Tuning a nanobody against a PqqD family protein

The target is a PqqD family protein from a Marinimicrobia bacterium, possibly just one domain of it.

Target sequence: MVDLRTVIPRPLVSHEIGKDGRVILLKPKFNSSFFKKYIMSRMKRPFYRIYLDEIGSAVWMKIDGKKCAATIADELYEEFKEKVEPRYERLWIFLVSMKRGKLVEF

The binder is a 114-residue nanobody, numbered sequentially rather than by an antibody scheme.

Starting sequence: QVQLQESGGGLVQAGGSLRLSCAASGSIISNGYMGWYRQAPGKQREFVAISSDEKPFYAGSVKGRFTISRDNAKNTVYLQMNSLEPEDTAVYYCNVFGITSDYWGQGTQVTVSA

Predicted complex (target, then binder):
């Protein structure tokens, strides 16, 4: 596992807050500028919606391109305690998943 | 929806072994993360082991005695528990988690007698 003090994730997609307070990520259905310009602007729903759970939502809201992953993990622990332990390993798993899904970069 | 079924708990003498199983059913979670936690009476739930793509992670108190393994074709995670001690007595919970969901089993009792 990499040193999480060197990992500073930043968001690649926008989000909405649902009625339950959880984050909904808005992943564009097309990535090319042509599809964005000519197809998606005419679509009623140009995004895939990804519904995060409580902990996933808290992780997302702490991803700001400024805080390192180690700090994010410690903040999650203060909020969720044992539910997020082992906090560094669990957060790393979340970050890798989000990067694979092109939701964050780092 | 995911449904988790733990099995393999029971009563065992100190120094003995048990193998816990957790089968995930319902929606397929072939690339979710699976792990084990435990809770002794009157104590906080604590981490035991997590199966990951690279290496499993273990709590220090069980490292070298417990081994987590995973059969992705069956969506099943196992916990082989060797050299059991009375301090291992707890309800063991299976957990399947990711960024969109966090599922927990009902737990299986493990009791280690002196």
């Amino acid at each position: 596992m990499v040193d999480l003090r060197t990992v500073i994730p930043r968001p690649l997609v926008s989000h909405e807050i649902g009625k339950d307070g959880r984050v909904i990520l808005l992943k564009p259905k097309f990535n090319s500028s042509f599809f964005k310009k000519y197809i998606m602007s005419r679509m009623k729903r140009p995004f895939y919606r990804i519904y995060l759970d409580e902990i996933g939502s808290a992780v997302w809201m702490k991803i700001d391109g400024k805080k390192c992953a180690a700090t994010i993990a410690d903040e999650l622990y203060e909020e969720f305690k044992e539910k997020v332990e082992p906090r560094y390993e669990r957060l790393w798993i979340f970050l890798v998943s989000m990067k694979r899904g092109k939701l964050v970069e780092f | 929806q995911v449904q988790l079924q733990e099995s393999g708990g029971g009563l065992v003498q100190a120094g003995g072994s048990l193998r816990l199983s957790c089968a995930a059913s319902g929606s397929i979670i072939s690339n979710g993360y699976m792990g084990w936690y435990r809770q002794a009476p009157g104590k906080q739930r604590e981490f035991v082991a997590i199966s990951s793509d690279e290496k499993p992670f273990y709590a220090g108190s069980v490292k070298g005695r417990f081994t987590i393994s995973r059969d992705n074709a069956k969506n099943t995670v196992y916990l082989q528990m060797n050299s059991l001690e009375p301090e291992d007595t707890a309800v063991y919970y299976c957990n399947v988690f990711g960024i969109t969901s966090d599922y927990w089993g009902q737990g299986t009792q493990v009791t280690v007698s002196a």

The site on the target includes a helical stretch from E89 to R100, the preceding loop with E85 and P86, and another loop with L52 and D53. The nanobody meets it with its CDR loops and framework residues Y37 and F47. All structures and outcomes here come from computation, not experiment. Each mutant is built on the current lead, initially the starting design, and compared with it.

Does binding get better or worse with D53S in CDR2 and F97L in CDR3?

Result: Much worse, by prediction. The binder's D53 forms a salt bridge with target R100, and its F97 rests against target R90, I93 and F94. The mutant gives up both a charge and an aromatic ring, and no reliable pose emerges.

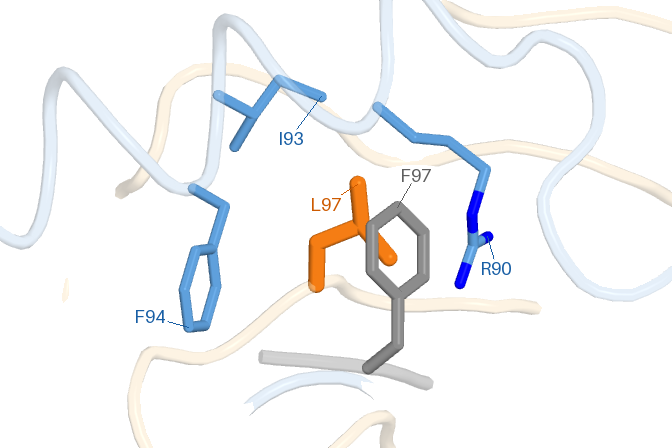
F97L beside target R90, I93 and F94, with the old side chain gray, the new one orange and target residues blue. These views use one predicted model apiece and draw its polar contacts as dashes; the text goes by what most predictions agree on, which may be fewer bonds.

How do Y33F in CDR1 and I50W in CDR2 change binding?

Result: They are predicted to erode it severely. In the lead, Y33 touches target I93 and the binder's I50 lies on target P86. The mutant cannot be placed with confidence. Tryptophan may be too bulky, but the lost tyrosine hydroxyl could also matter.

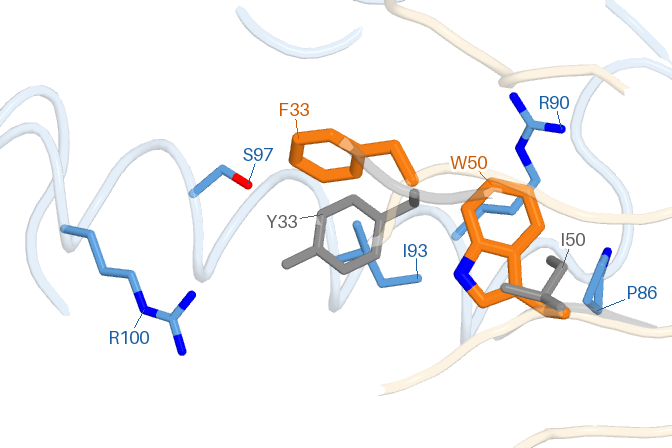
I50W and Y33F, laid onto the earlier pose, with target P86, R90, I93, S97 and R100.

Does T100N in CDR3 make this a better binder?

Result: No, a worse one in the model. T100 only grazes target residues 50 to 53. Asparagine gains contact with target L52, but the neighboring binder residue I99 loses its backbone hydrogen bond to target D53, apparently a poor trade.

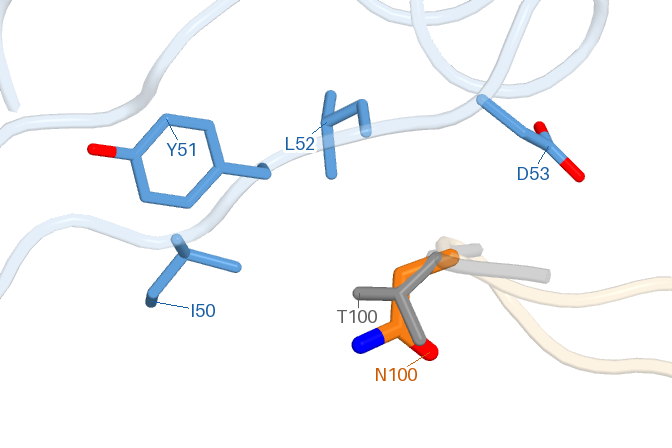
T100N beside target I50, Y51, L52 and D53.

Should we expect F97P to boost binding?

Result: No, expect a steep decline, with no trustworthy pose. Proline removes the ring that covers target R90, I93 and F94. It also restricts the backbone, which may distort CDR3.

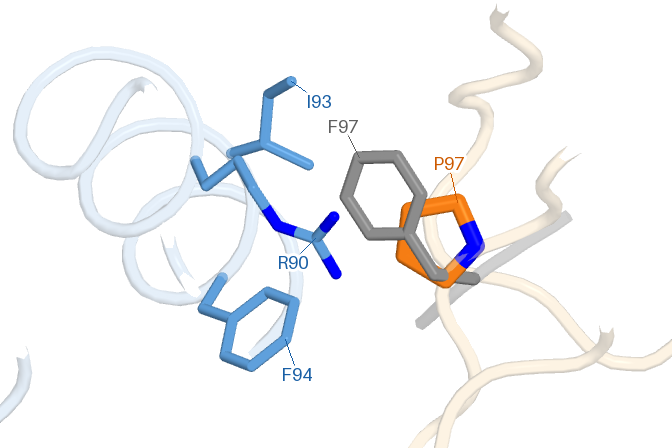
F97P, laid onto the earlier pose, with target R90, I93 and F94.

Do F57W in CDR2 and S101D in CDR3 raise, lower or preserve binding?

Result: They lower predicted binding sharply. F57 leans on target E89, and the backbone of S101 hydrogen-bonds to target D53. The mutant has no dependable pose. A larger ring or an acid beside another acid could each be responsible.

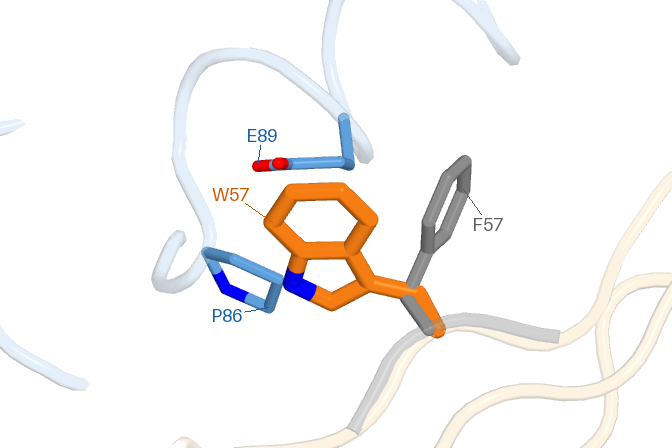
F57W, laid onto the earlier pose, with target P86 and E89.

Is binding better or worse with F97L alone?

Result: Worse, most likely. Leucine still reaches target R90 and I93, but not F94. The binder's I99 slips from target L52 and F94 toward S97, and its backbone bond to target D53 passes to T100. The ring seems to hold CDR3 in place. The decline is milder than when D53S accompanied it, suggesting that the binder's D53 contributes too.

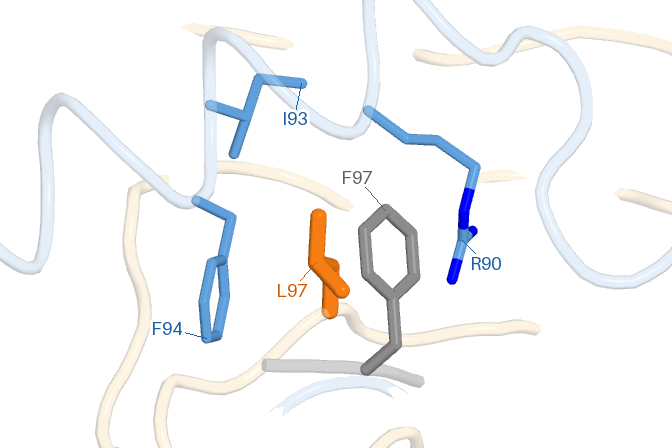
F97L beside target R90, I93 and F94.

What does Y33R do to binding?

Result: It erodes computed binding. Arginine keeps tyrosine's contact with target I93 but brings a positive charge close to target R100, so repulsion is a likely cause.

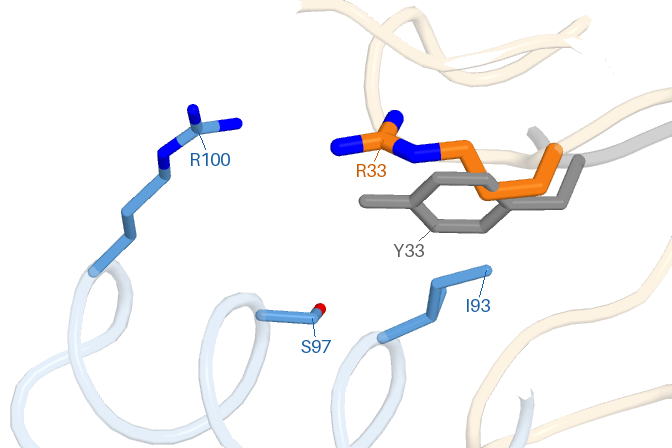
Y33R beside target I93, S97 and R100.

Does S101G make this a better binder?

Result: Yes, the model says it does. The hydrogen bond to target D53 uses the backbone, so glycine keeps it. Elsewhere, the binder's S52 gains contact with target I93, and F57 with target M1. Glycine's flexibility may let the nanobody settle more closely. This mutant becomes the current lead.

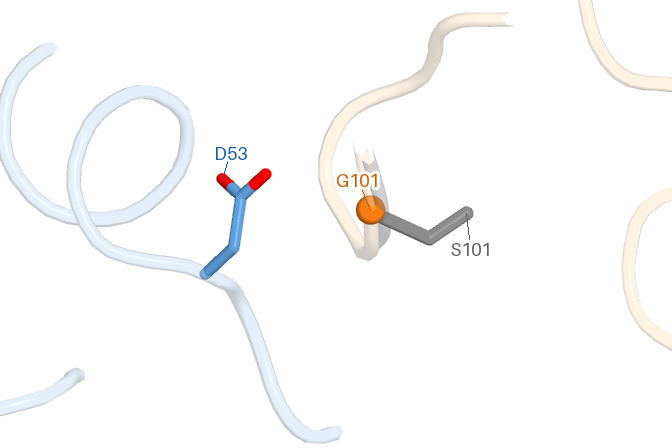
S101G beside target D53.

Should we expect F57M with F97W to boost binding?

Result: No, expect a large drop. F57 now lies against target M1, E89 and I93, while F97 covers target R90, I93 and F94. Replacing both rings leaves no credible pose, and the pair cannot tell us how much each mutation costs.

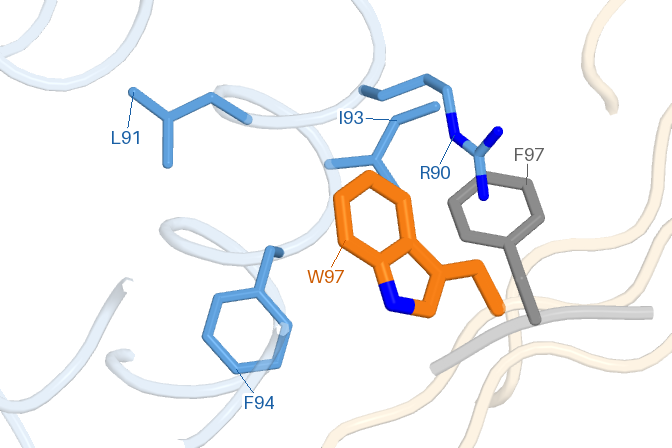
F97W beside target R90, L91, I93 and F94.

Do F57N and T100V raise, lower or preserve binding?

Result: They lower it greatly in the prediction. Small, polar N57 gives up the ring's contacts and only brushes target W92, while V100 stays peripheral, like threonine. The interface shifts: the binder's Y37 loses its hydrogen bonds to target E85 and R90, and its I50 leaves target P86. New contacts, including a salt bridge from binder D102 to target R90, do not compensate.

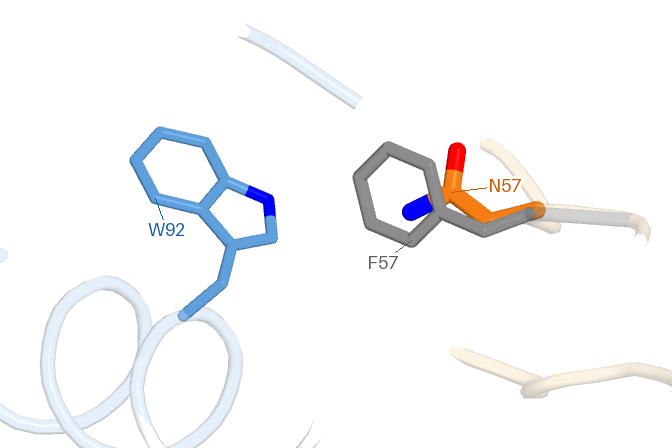
F57N near target W92, with the old binder laid onto the new pose.

Does binding get better or worse with G98S in CDR3?

Result: Better, most likely. Glycine and serine alike make only glancing contact with target D53 and F94, so the contacts do not explain the gain. Serine might steady the loop. G98S joins S101G in the current lead.

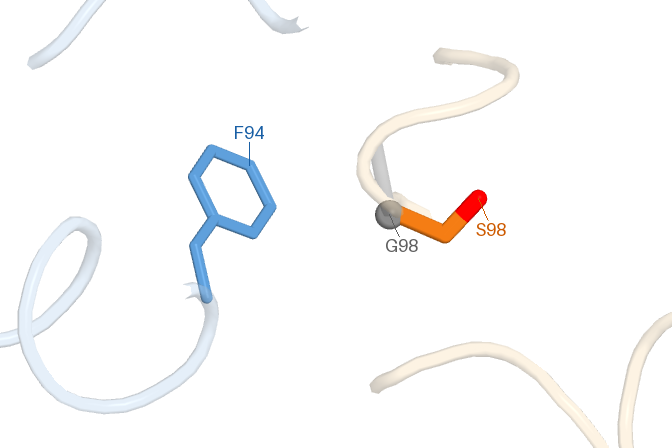
G98S near target F94.

How does I99P change binding?

Result: It erodes predicted binding. Isoleucine nestles among target L52, F94 and M98. Proline keeps the backbone bond to target D53 and the contact with F94 but loses the other two, suggesting that this hydrophobic patch needs a longer side chain.

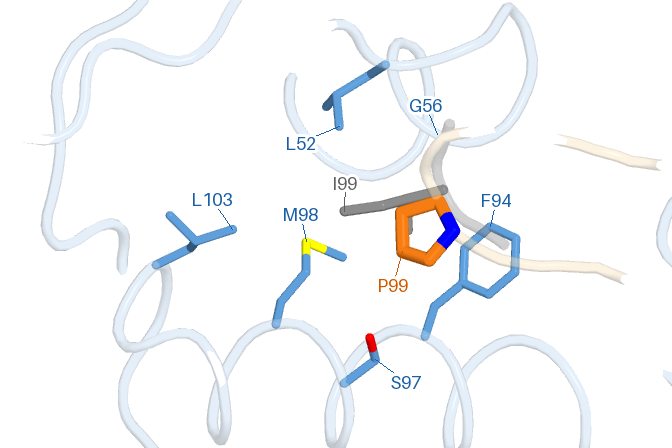
I99P among target L52, G56, F94, S97, M98 and L103.

Does F57M alone make this a better binder?

Result: No, a far worse one by computation. Of the ring's contacts with target M1, E89, W92 and I93, methionine keeps only I93. The binder's S52 also leaves target I93, and Y37 loses its bond to the backbone of target E85, although D102 pairs with target R90. A flexible chain seems a poor substitute for a flat ring here.

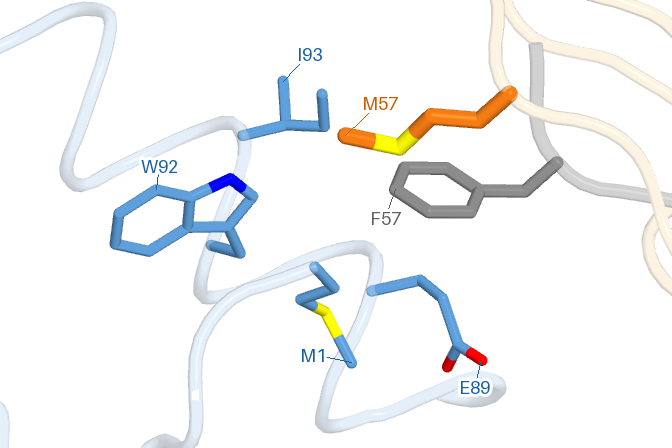
F57M beside target M1, E89, W92 and I93.

Should we expect S52D in CDR2 to boost binding?

Result: No, expect a heavy loss. Serine sits against target I93, whereas aspartate forms a salt bridge with target R100. Binder D102 also pairs with target R90, but F57 leaves target I93, and the hydrogen bonds from Y37 to target E85 and G101 to target D53 disappear. The new charge may pull the nanobody out of position.

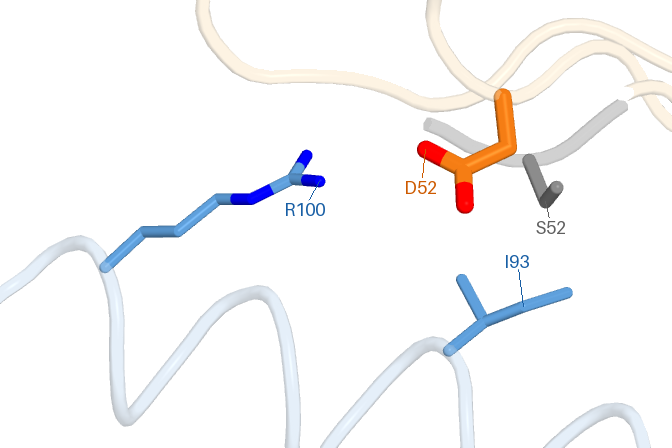
S52D beside target I93 and R100.

Do Y33G and S52D together raise, lower or preserve binding?

Result: They raise it, according to the model. Y33 lies on target I93 and S97, while glycine scarcely meets I93. This time D52 stays against target I93, as serine does. The backbone of binder N31 gains a hydrogen bond to target S97, and the binder's I50 gains contact with target E89 and R90. Removing the tyrosine may make room for aspartate and a closer approach, though Y33G is untested alone. Both mutations enter the current lead.

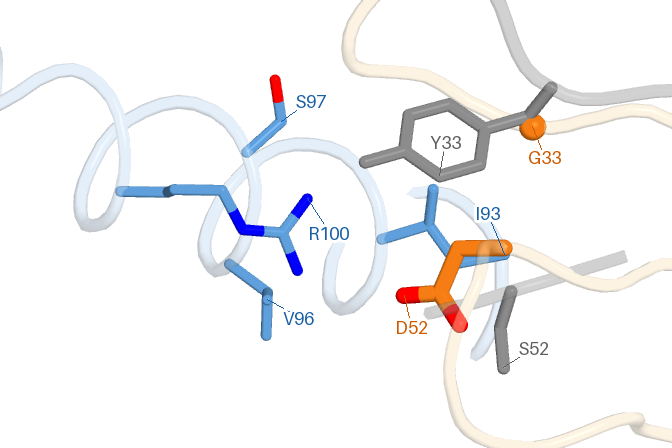
Y33G and S52D beside target I93, V96, S97 and R100.

Is binding better or worse with N31R in CDR1?

Result: Most likely neither. The hydrogen bond to target S97 comes from the backbone and survives the swap. A salt bridge appears between binder D102 and target R90 without evident benefit, so the lead keeps N31.

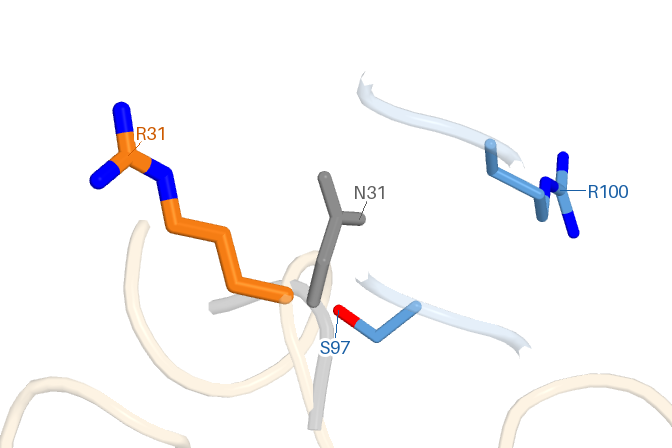
N31R beside target S97 and R100.

What does S98T do to binding?

Result: It leaves predicted binding about as it is. Threonine, like serine, only skims target D53 and F94, so its extra methyl group seems to add little. The lead keeps S98.

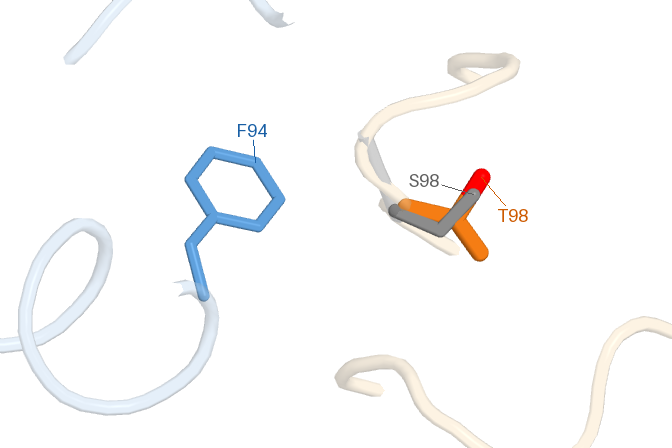
S98T near target F94.

The best design carries Y33G, S52D, G98S and S101G. It is predicted to bind far better than the starting design, with a confidently modelled interface.

Final sequence: QVQLQESGGGLVQAGGSLRLSCAASGSIISNGGMGWYRQAPGKQREFVAISDDEKPFYAGSVKGRFTISRDNAKNTVYLQMNSLEPEDTAVYYCNVFSITGDYWGQGTQVTVSA

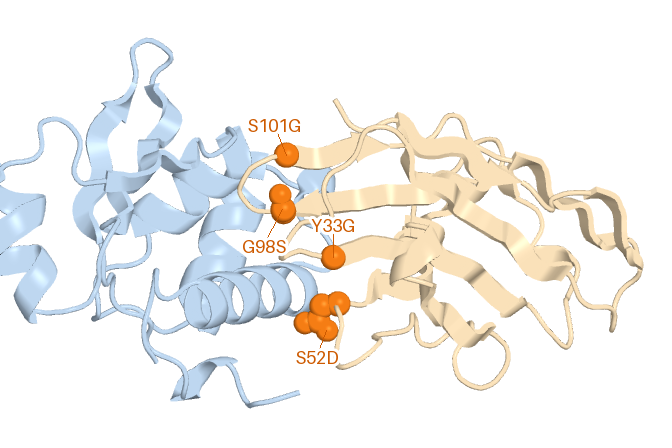
The final complex, with the target pale blue, the binder pale orange and the side chains that differ from the start as orange spheres.

What does this target want from a binder? The predictions favor hydrophobic coverage of its helix: phenylalanine at binder position 97 over target R90, I93 and F94, phenylalanine at 57 against target M1, E89, W92 and I93, and isoleucine at 99 among target L52, G56, F94 and M98. The binder's F47 and I50 cover target P86.

Polar contacts surround this core. Binder Y37 hydrogen-bonds to target E85 and R90, N95 to target R90, and the backbones of 99 and 101 to target D53. An acidic CDR2 residue faces target R100, a role held by D53 at the start and E54 at the end. The predictions also favor serine or threonine at 98, glycine at 101, and aspartate at 52 when paired with glycine at 33.

They argue against replacing either central phenylalanine, proline at 97 or 99, asparagine at 100 and arginine at 33. Nor do they favor a new salt bridge that comes at the expense of the existing packing and hydrogen bonds.